The binder covered a patch of a SPOUT methyltransferase from Peptostreptococcaceae where two loops lie beside strand residues and one face of a helix. This surface mixes acidic and basic side chains with a few aromatic and aliphatic ones. The binder was a nanobody, numbered here sequentially along its chain.

Target sequence: MNITIYQKRINNELFKPLKTEYINRIKKYCNINIQNEIFSIQNKQYFIRISKKANTISSTDFADKISSILTSGYSNIVFLTGDIISSHDDFEISVTKLKTSYEMEIIMLLEQIYRAFKINNNEVYHK

Starting nanobody: EVQLVESGGGVVQPGGSLRLSCVASRILTSLNQIAWYRQTPGNQRDWLATILGTGVTKYADSVKGRFTVSRDNAKNTVYLQMNSLRPEDTALYYCRDNFYGYWGQGTLVTVSS

All structures and outcomes came from computation, with the interfaces scored and nothing measured by experiment.

## Candidate 1: position 52

The first replacement was Leu52 to Gln in the nanobody's CDR2, where the leucine packed against target Ala54 and Glu92. The calculation strongly disfavored it. No reliable pose emerged, so new contacts could not be read, but a polar amide may have been a poor substitute for leucine's nonpolar packing.

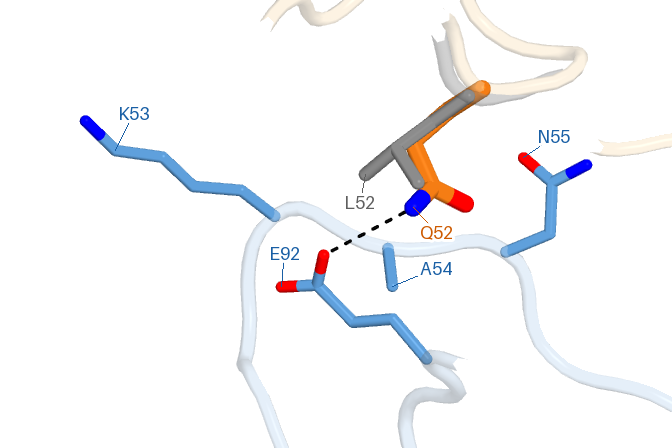
Leu52 to Gln near target Lys53, Ala54, Asn55 and Glu92, with the old side chain gray, the new one orange and target residues blue. Only one of the repeated predictions is pictured each time, with dashes for its possible hydrogen bonds; only those that persist from model to model count as bonds in the text.

## Candidate 2: position 101

Gly101 to Asp changed a CDR3 residue that had no steady contact with the target. Computed binding went up sharply, and this became the running best. Asp101 formed a salt bridge with target Lys65 and both hydrogen-bonded to and packed against target Tyr46. A carboxylate suits these two hydrogen-bond donors, which probably explains the gain. Elsewhere, binder Arg96 gained a hydrogen bond to the backbone of target Asp90.

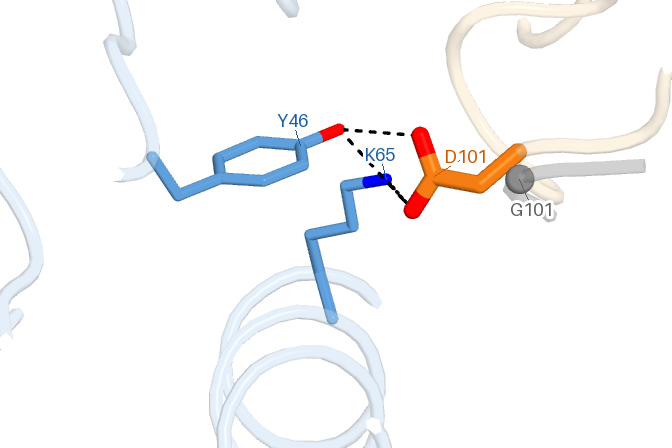
Gly101 to Asp beside target Tyr46 and Lys65.

## Candidate 3: position 33

Gln33 to Ser shortened a CDR1 side chain that lay against target Phe91 and Glu92 and hydrogen-bonded to the latter's backbone. The candidate came out far behind in the prediction, with no dependable pose. Serine was probably too short to supply either the packing or the bond.

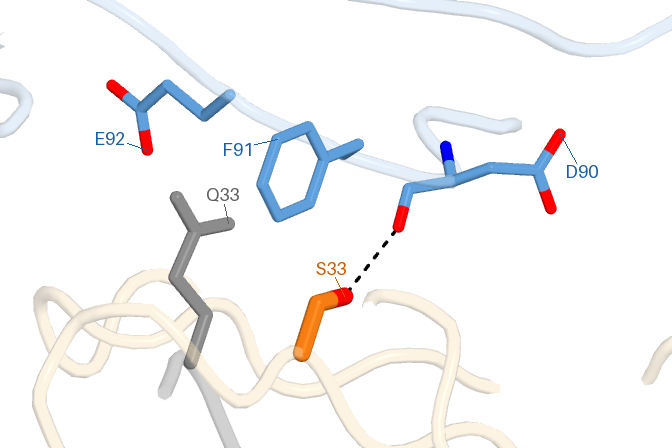
Gln33 to Ser near target Asp90, Phe91 and Glu92.

## Candidate 4: positions 30 and 31

Ser30 to Lys and Leu31 to Gln were made together in CDR1. The serine only grazed target Asn55, while the leucine packed against target Ile57. The pair was superior by the score and joined Asp101 in the running best. Gln31 kept the Ile57 contact, and Lys30 found no steady partner. Framework Trp47 picked up packing against target His88, while binder Thr54 lost a backbone hydrogen bond to target Asn55. These shifts offered no clear explanation, and neither replacement could be credited alone.

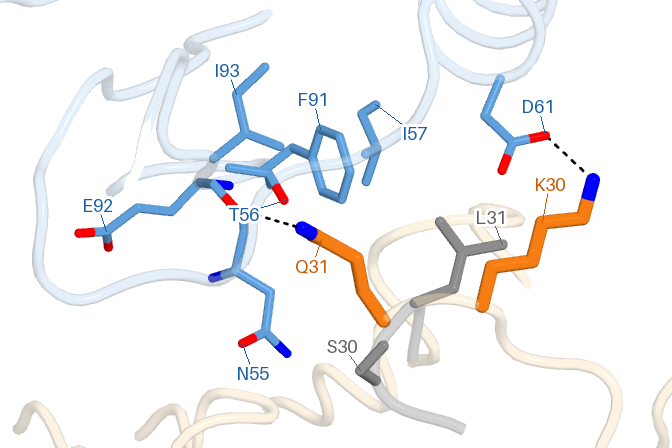
Ser30 to Lys and Leu31 to Gln near target Asn55, Ile57, Asp61 and Phe91.

## Candidate 5: position 34

Ile34 to Met altered a CDR1 residue with no lasting target contact. Computed binding stayed about level, and the replacement was not kept. Methionine likewise made no steady contact, consistent with a position outside the interface.

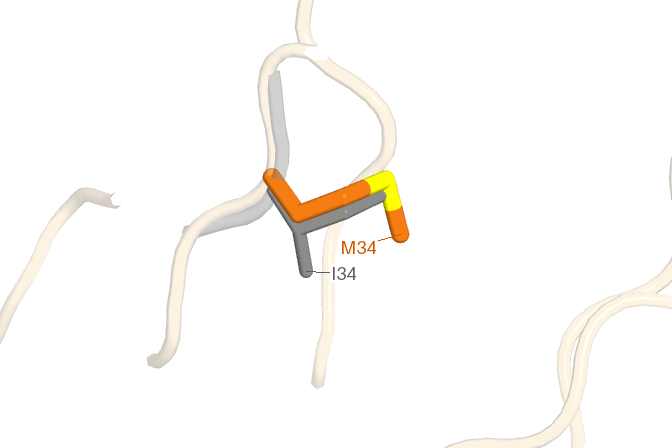
Ile34 to Met, with no target residue close enough to draw.

## Candidate 6: positions 52 and 56

Leu52 to Pro was combined with Val56 to Leu in CDR2. Leu52 by now rested against target Lys53, Ala54 and Glu92, and Val56 against that same lysine. The candidate was far inferior by the score and could not be placed with confidence. Proline may have distorted the loop, or the larger leucine may have crowded target Lys53, but the effects were not separated.

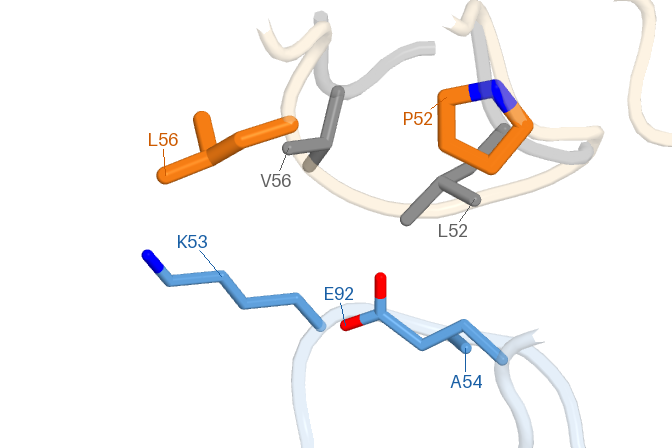
Leu52 to Pro and Val56 to Leu, laid onto the earlier design's pose, near target Lys53, Ala54 and Glu92.

## Candidate 7: position 98

Asn98 to Val replaced a CDR3 residue that packed against target Asp90 and hydrogen-bonded to its backbone, while its own backbone bonded to target Tyr46 and Lys65. Computed binding went down steeply, and the pose was uncertain. Valine has no side-chain hydrogen-bonding group, and its branching close to the backbone may also have strained the loop.

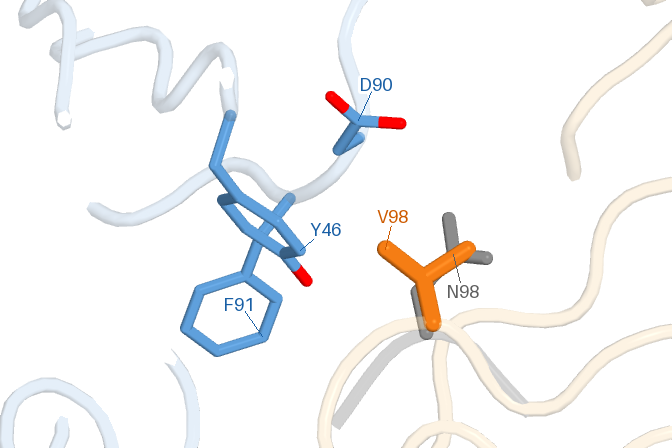
Asn98 to Val, laid onto the earlier design's pose, near target Tyr46, Asp90 and Phe91.

## Candidate 8: position 52

Leu52 to Gln was tried again, now on the running best, where the leucine touched target Lys53, Ala54 and Glu92. It was heavily disfavored by the calculation. This time the pose could be read, and Gln52 retained only the Ala54 contact. Nearby, binder Thr54 lost its hold on target Lys53 and Ala54, though it gained a hydrogen bond to target Asn55. Leucine therefore seemed to help seat CDR2 against this target loop.

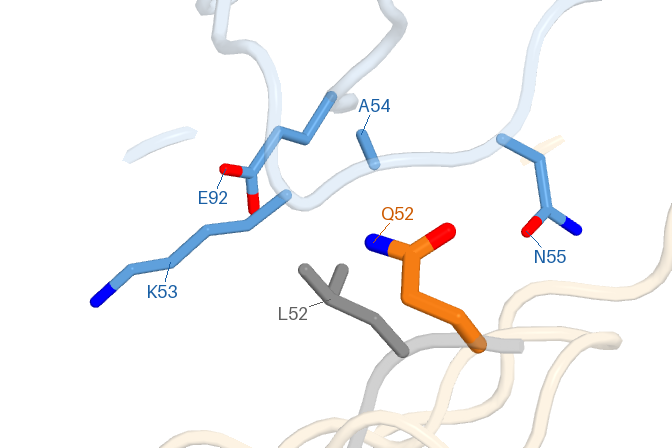
Leu52 to Gln near target Lys53, Ala54, Asn55 and Glu92.

## Candidate 9: positions 96 and 98

Arg96 to Ser and Asn98 to Arg moved an arginine along CDR3. Both old residues hydrogen-bonded to the backbone of target Asp90, with Arg96 also forming a salt bridge to it and Asn98 packing against it. In the prediction, the pair came out far behind. Ser96 had no steady contact, whereas Arg98 made both the hydrogen bond and the salt bridge. Binder Asp101 and Trp47 lost their packing on target Tyr46 and His88, respectively. Supplying the charge from another position was apparently not enough, though either replacement could have been responsible.

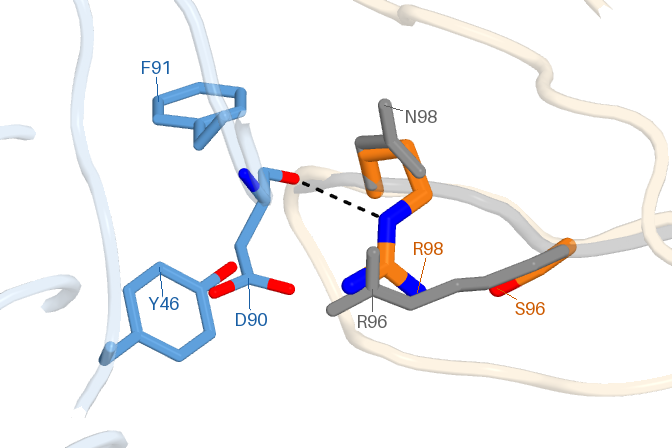
Arg96 to Ser and Asn98 to Arg near target Tyr46, Asp90 and Phe91.

## Candidate 10: position 31

Gln31 to Asn removed one methylene from the CDR1 side chain that rested on target Ile57. The candidate was inferior by the score. Asn31 gained a hydrogen bond to target Asp61 but gave up Ile57, which both leucine and glutamine had touched. The new bond apparently did not make up for the lost packing.

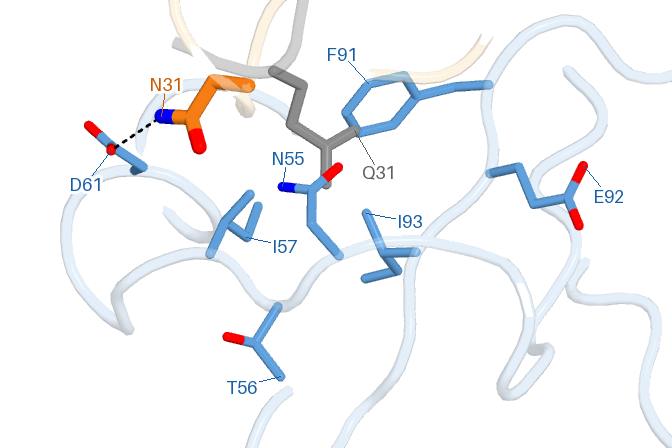
Gln31 to Asn near target Thr56, Ile57, Asp61 and Phe91.

## Candidate 11: position 99

Phe99 to Met exchanged a CDR3 ring that packed against target Asp61 and Phe91, at a position whose backbone bonded to target Lys65. The calculation showed no real preference, so phenylalanine stayed. Met99 lost the Asp61 contact but preserved the other two, suggesting that a flexible hydrophobic chain could do much of the ring's work.

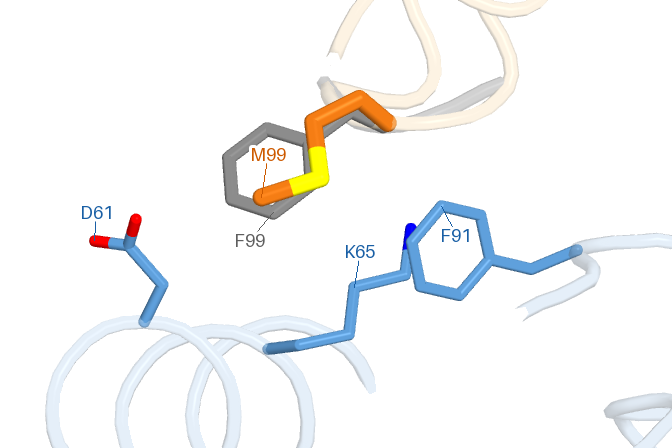
Phe99 to Met beside target Asp61, Lys65 and Phe91.

## Candidate 12: position 96

Arg96 to Ala truncated the CDR3 side chain that held target Asp90 through a salt bridge and a hydrogen bond to its backbone. Computed binding went down markedly, and no trustworthy pose remained. Made alone, this replacement pointed to a need for arginine's reach and hydrogen-bond donors, which serine had also largely lacked.

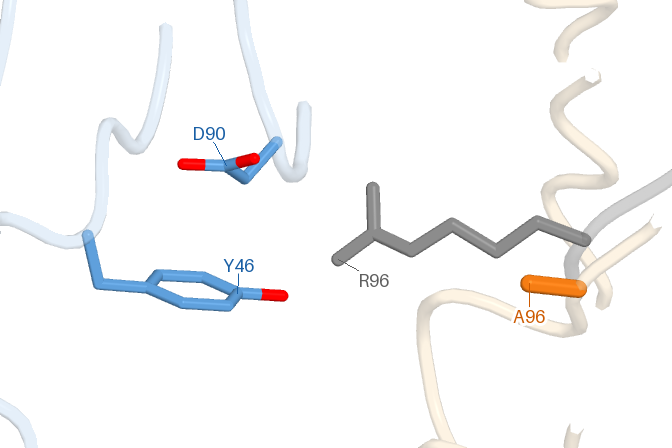
Arg96 to Ala near target Tyr46 and Asp90.

## Candidate 13: positions 53 and 101

Gly53 to Gln in CDR2 accompanied Asp101 to Ser in CDR3. The glycine just brushed target Asn55, while the aspartate engaged target Tyr46 and Lys65. The combination was far inferior by the score. Gln53 hydrogen-bonded to target Asn55, but binder Thr54 stopped packing there, and Ser101 made only glancing contact with the aspartate's partners. Given the earlier gain from Asp101, its loss was the likelier cause, although Gln53 may have contributed.

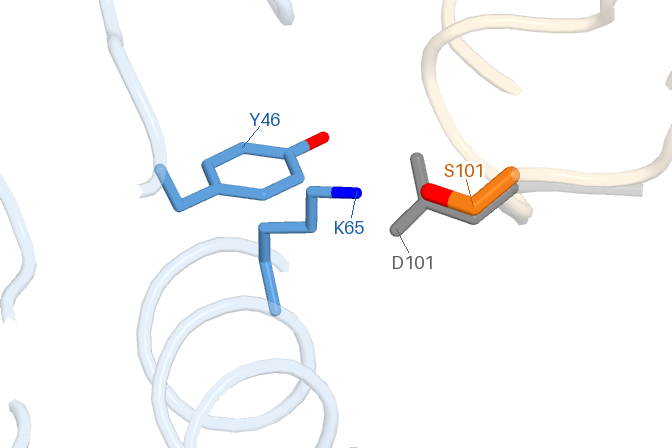
Asp101 to Ser beside target Tyr46 and Lys65.

## Candidate 14: positions 52 and 54

Leu52 to Tyr and Thr54 to Asp were paired in CDR2. The leucine contacted target Lys53, Ala54 and Glu92, while the threonine packed against target Ala54 and Asn55 and bonded to the backbone of target Lys53. The calculation strongly disfavored the pair and gave no convincing pose. Tyrosine may have been too bulky, or aspartate unable to donate threonine's hydrogen bond; neither was tested alone.

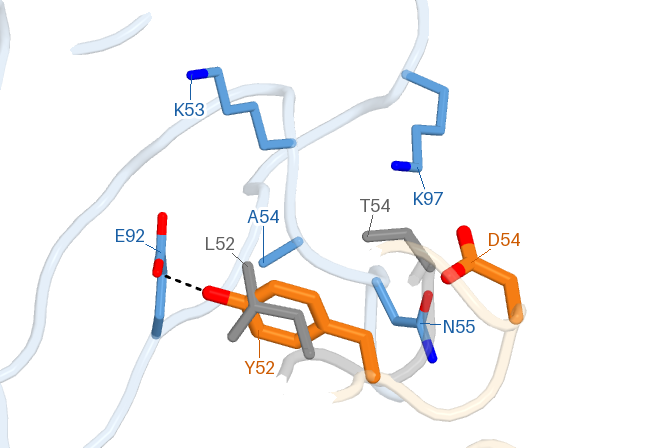
Leu52 to Tyr and Thr54 to Asp near target Lys53, Ala54, Asn55 and Glu92.

## Candidate 15: position 98

Asn98 to Leu put a nonpolar group of similar size in place of the CDR3 amide that bonded to the backbone of target Asp90. It came out far behind in the prediction. Leu98 still packed against that aspartate and kept its backbone bonds to target Tyr46 and Lys65, but the side-chain hydrogen bond was gone. Together with the valine result, this suggested that a nonpolar group was ill suited to this acidic spot.

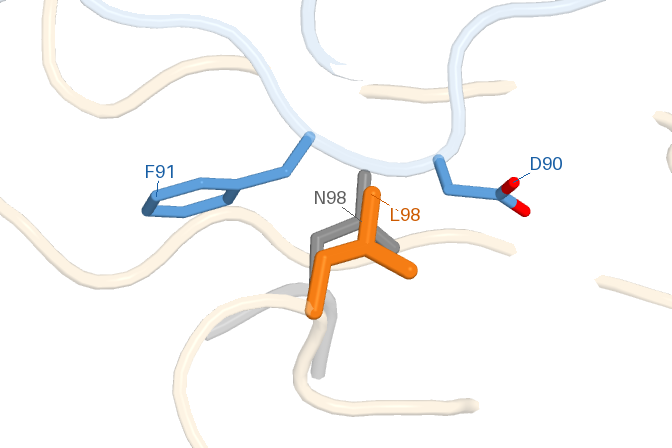
Asn98 to Leu near target Asp90 and Phe91.

## Candidate 16: position 28

Leu28 to Phe enlarged a CDR1 residue that had no steady target contact. Computed binding went up, and the replacement was kept. Phe28 made no steady contact either, while binder Arg96 traded its salt bridge with target Asp90 for a hydrogen bond to target Tyr46. An indirect effect on loop shape was possible, but the contacts did not explain the gain.

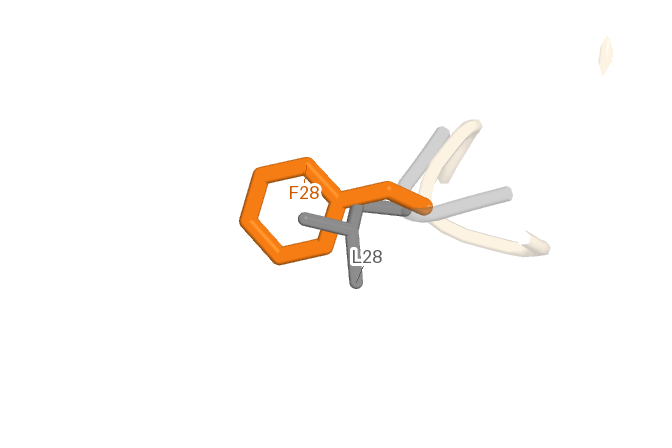
Leu28 to Phe, with no target residue close enough to draw.

## What the predictions favored

The best design overall carried Leu28 to Phe, Ser30 to Lys, Leu31 to Gln and Gly101 to Asp, and came out far ahead of the start in the prediction.

Final nanobody: EVQLVESGGGVVQPGGSLRLSCVASRIFTKQNQIAWYRQTPGNQRDWLATILGTGVTKYADSVKGRFTVSRDNAKNTVYLQMNSLRPEDTALYYCRDNFYDYWGQGTLVTVSS

In its confidently modelled interface, Lys30 now formed a salt bridge with target Asp61, and Gln31 packed against target Phe91 and bonded to the backbone of target Thr56. Asn98 retained only its backbone bond to target Lys65, so its link to target Asp90 was not constant across models.

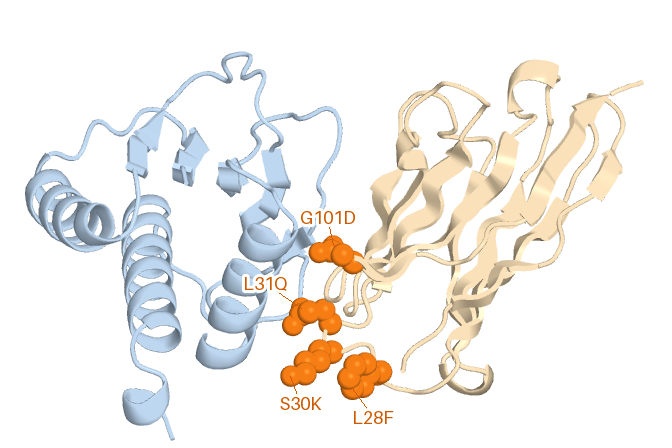
The final complex, with the target pale blue, the binder pale orange and the side chains that differ from the start as orange spheres.

In CDR3, the predictions favored an acidic side chain at 101 facing target Tyr46 and Lys65, the largest gain seen. They favored arginine at 96, reaching the backbone of target Asp90 even without a salt bridge, and a small polar amide at 98. Position 99 accepted either phenylalanine or methionine against target Phe91.

In CDR1, they favored glutamine's length at 33, along target Phe91 and Glu92, and glutamine over asparagine at 31. Phe28 and Lys30 belonged to the best design, though their roles were less clear. In CDR2, they favored leucine at 52, packed against target Lys53, Ala54 and Glu92. The flanking Thr54 and Val56 were changed only together with it, and Trp47 and Lys58 also contacted the target but went untested.

The predictions argued against shortening the side chains at 33, 96 or 101, placing a nonpolar residue at 98, or giving up leucine's packing at 52.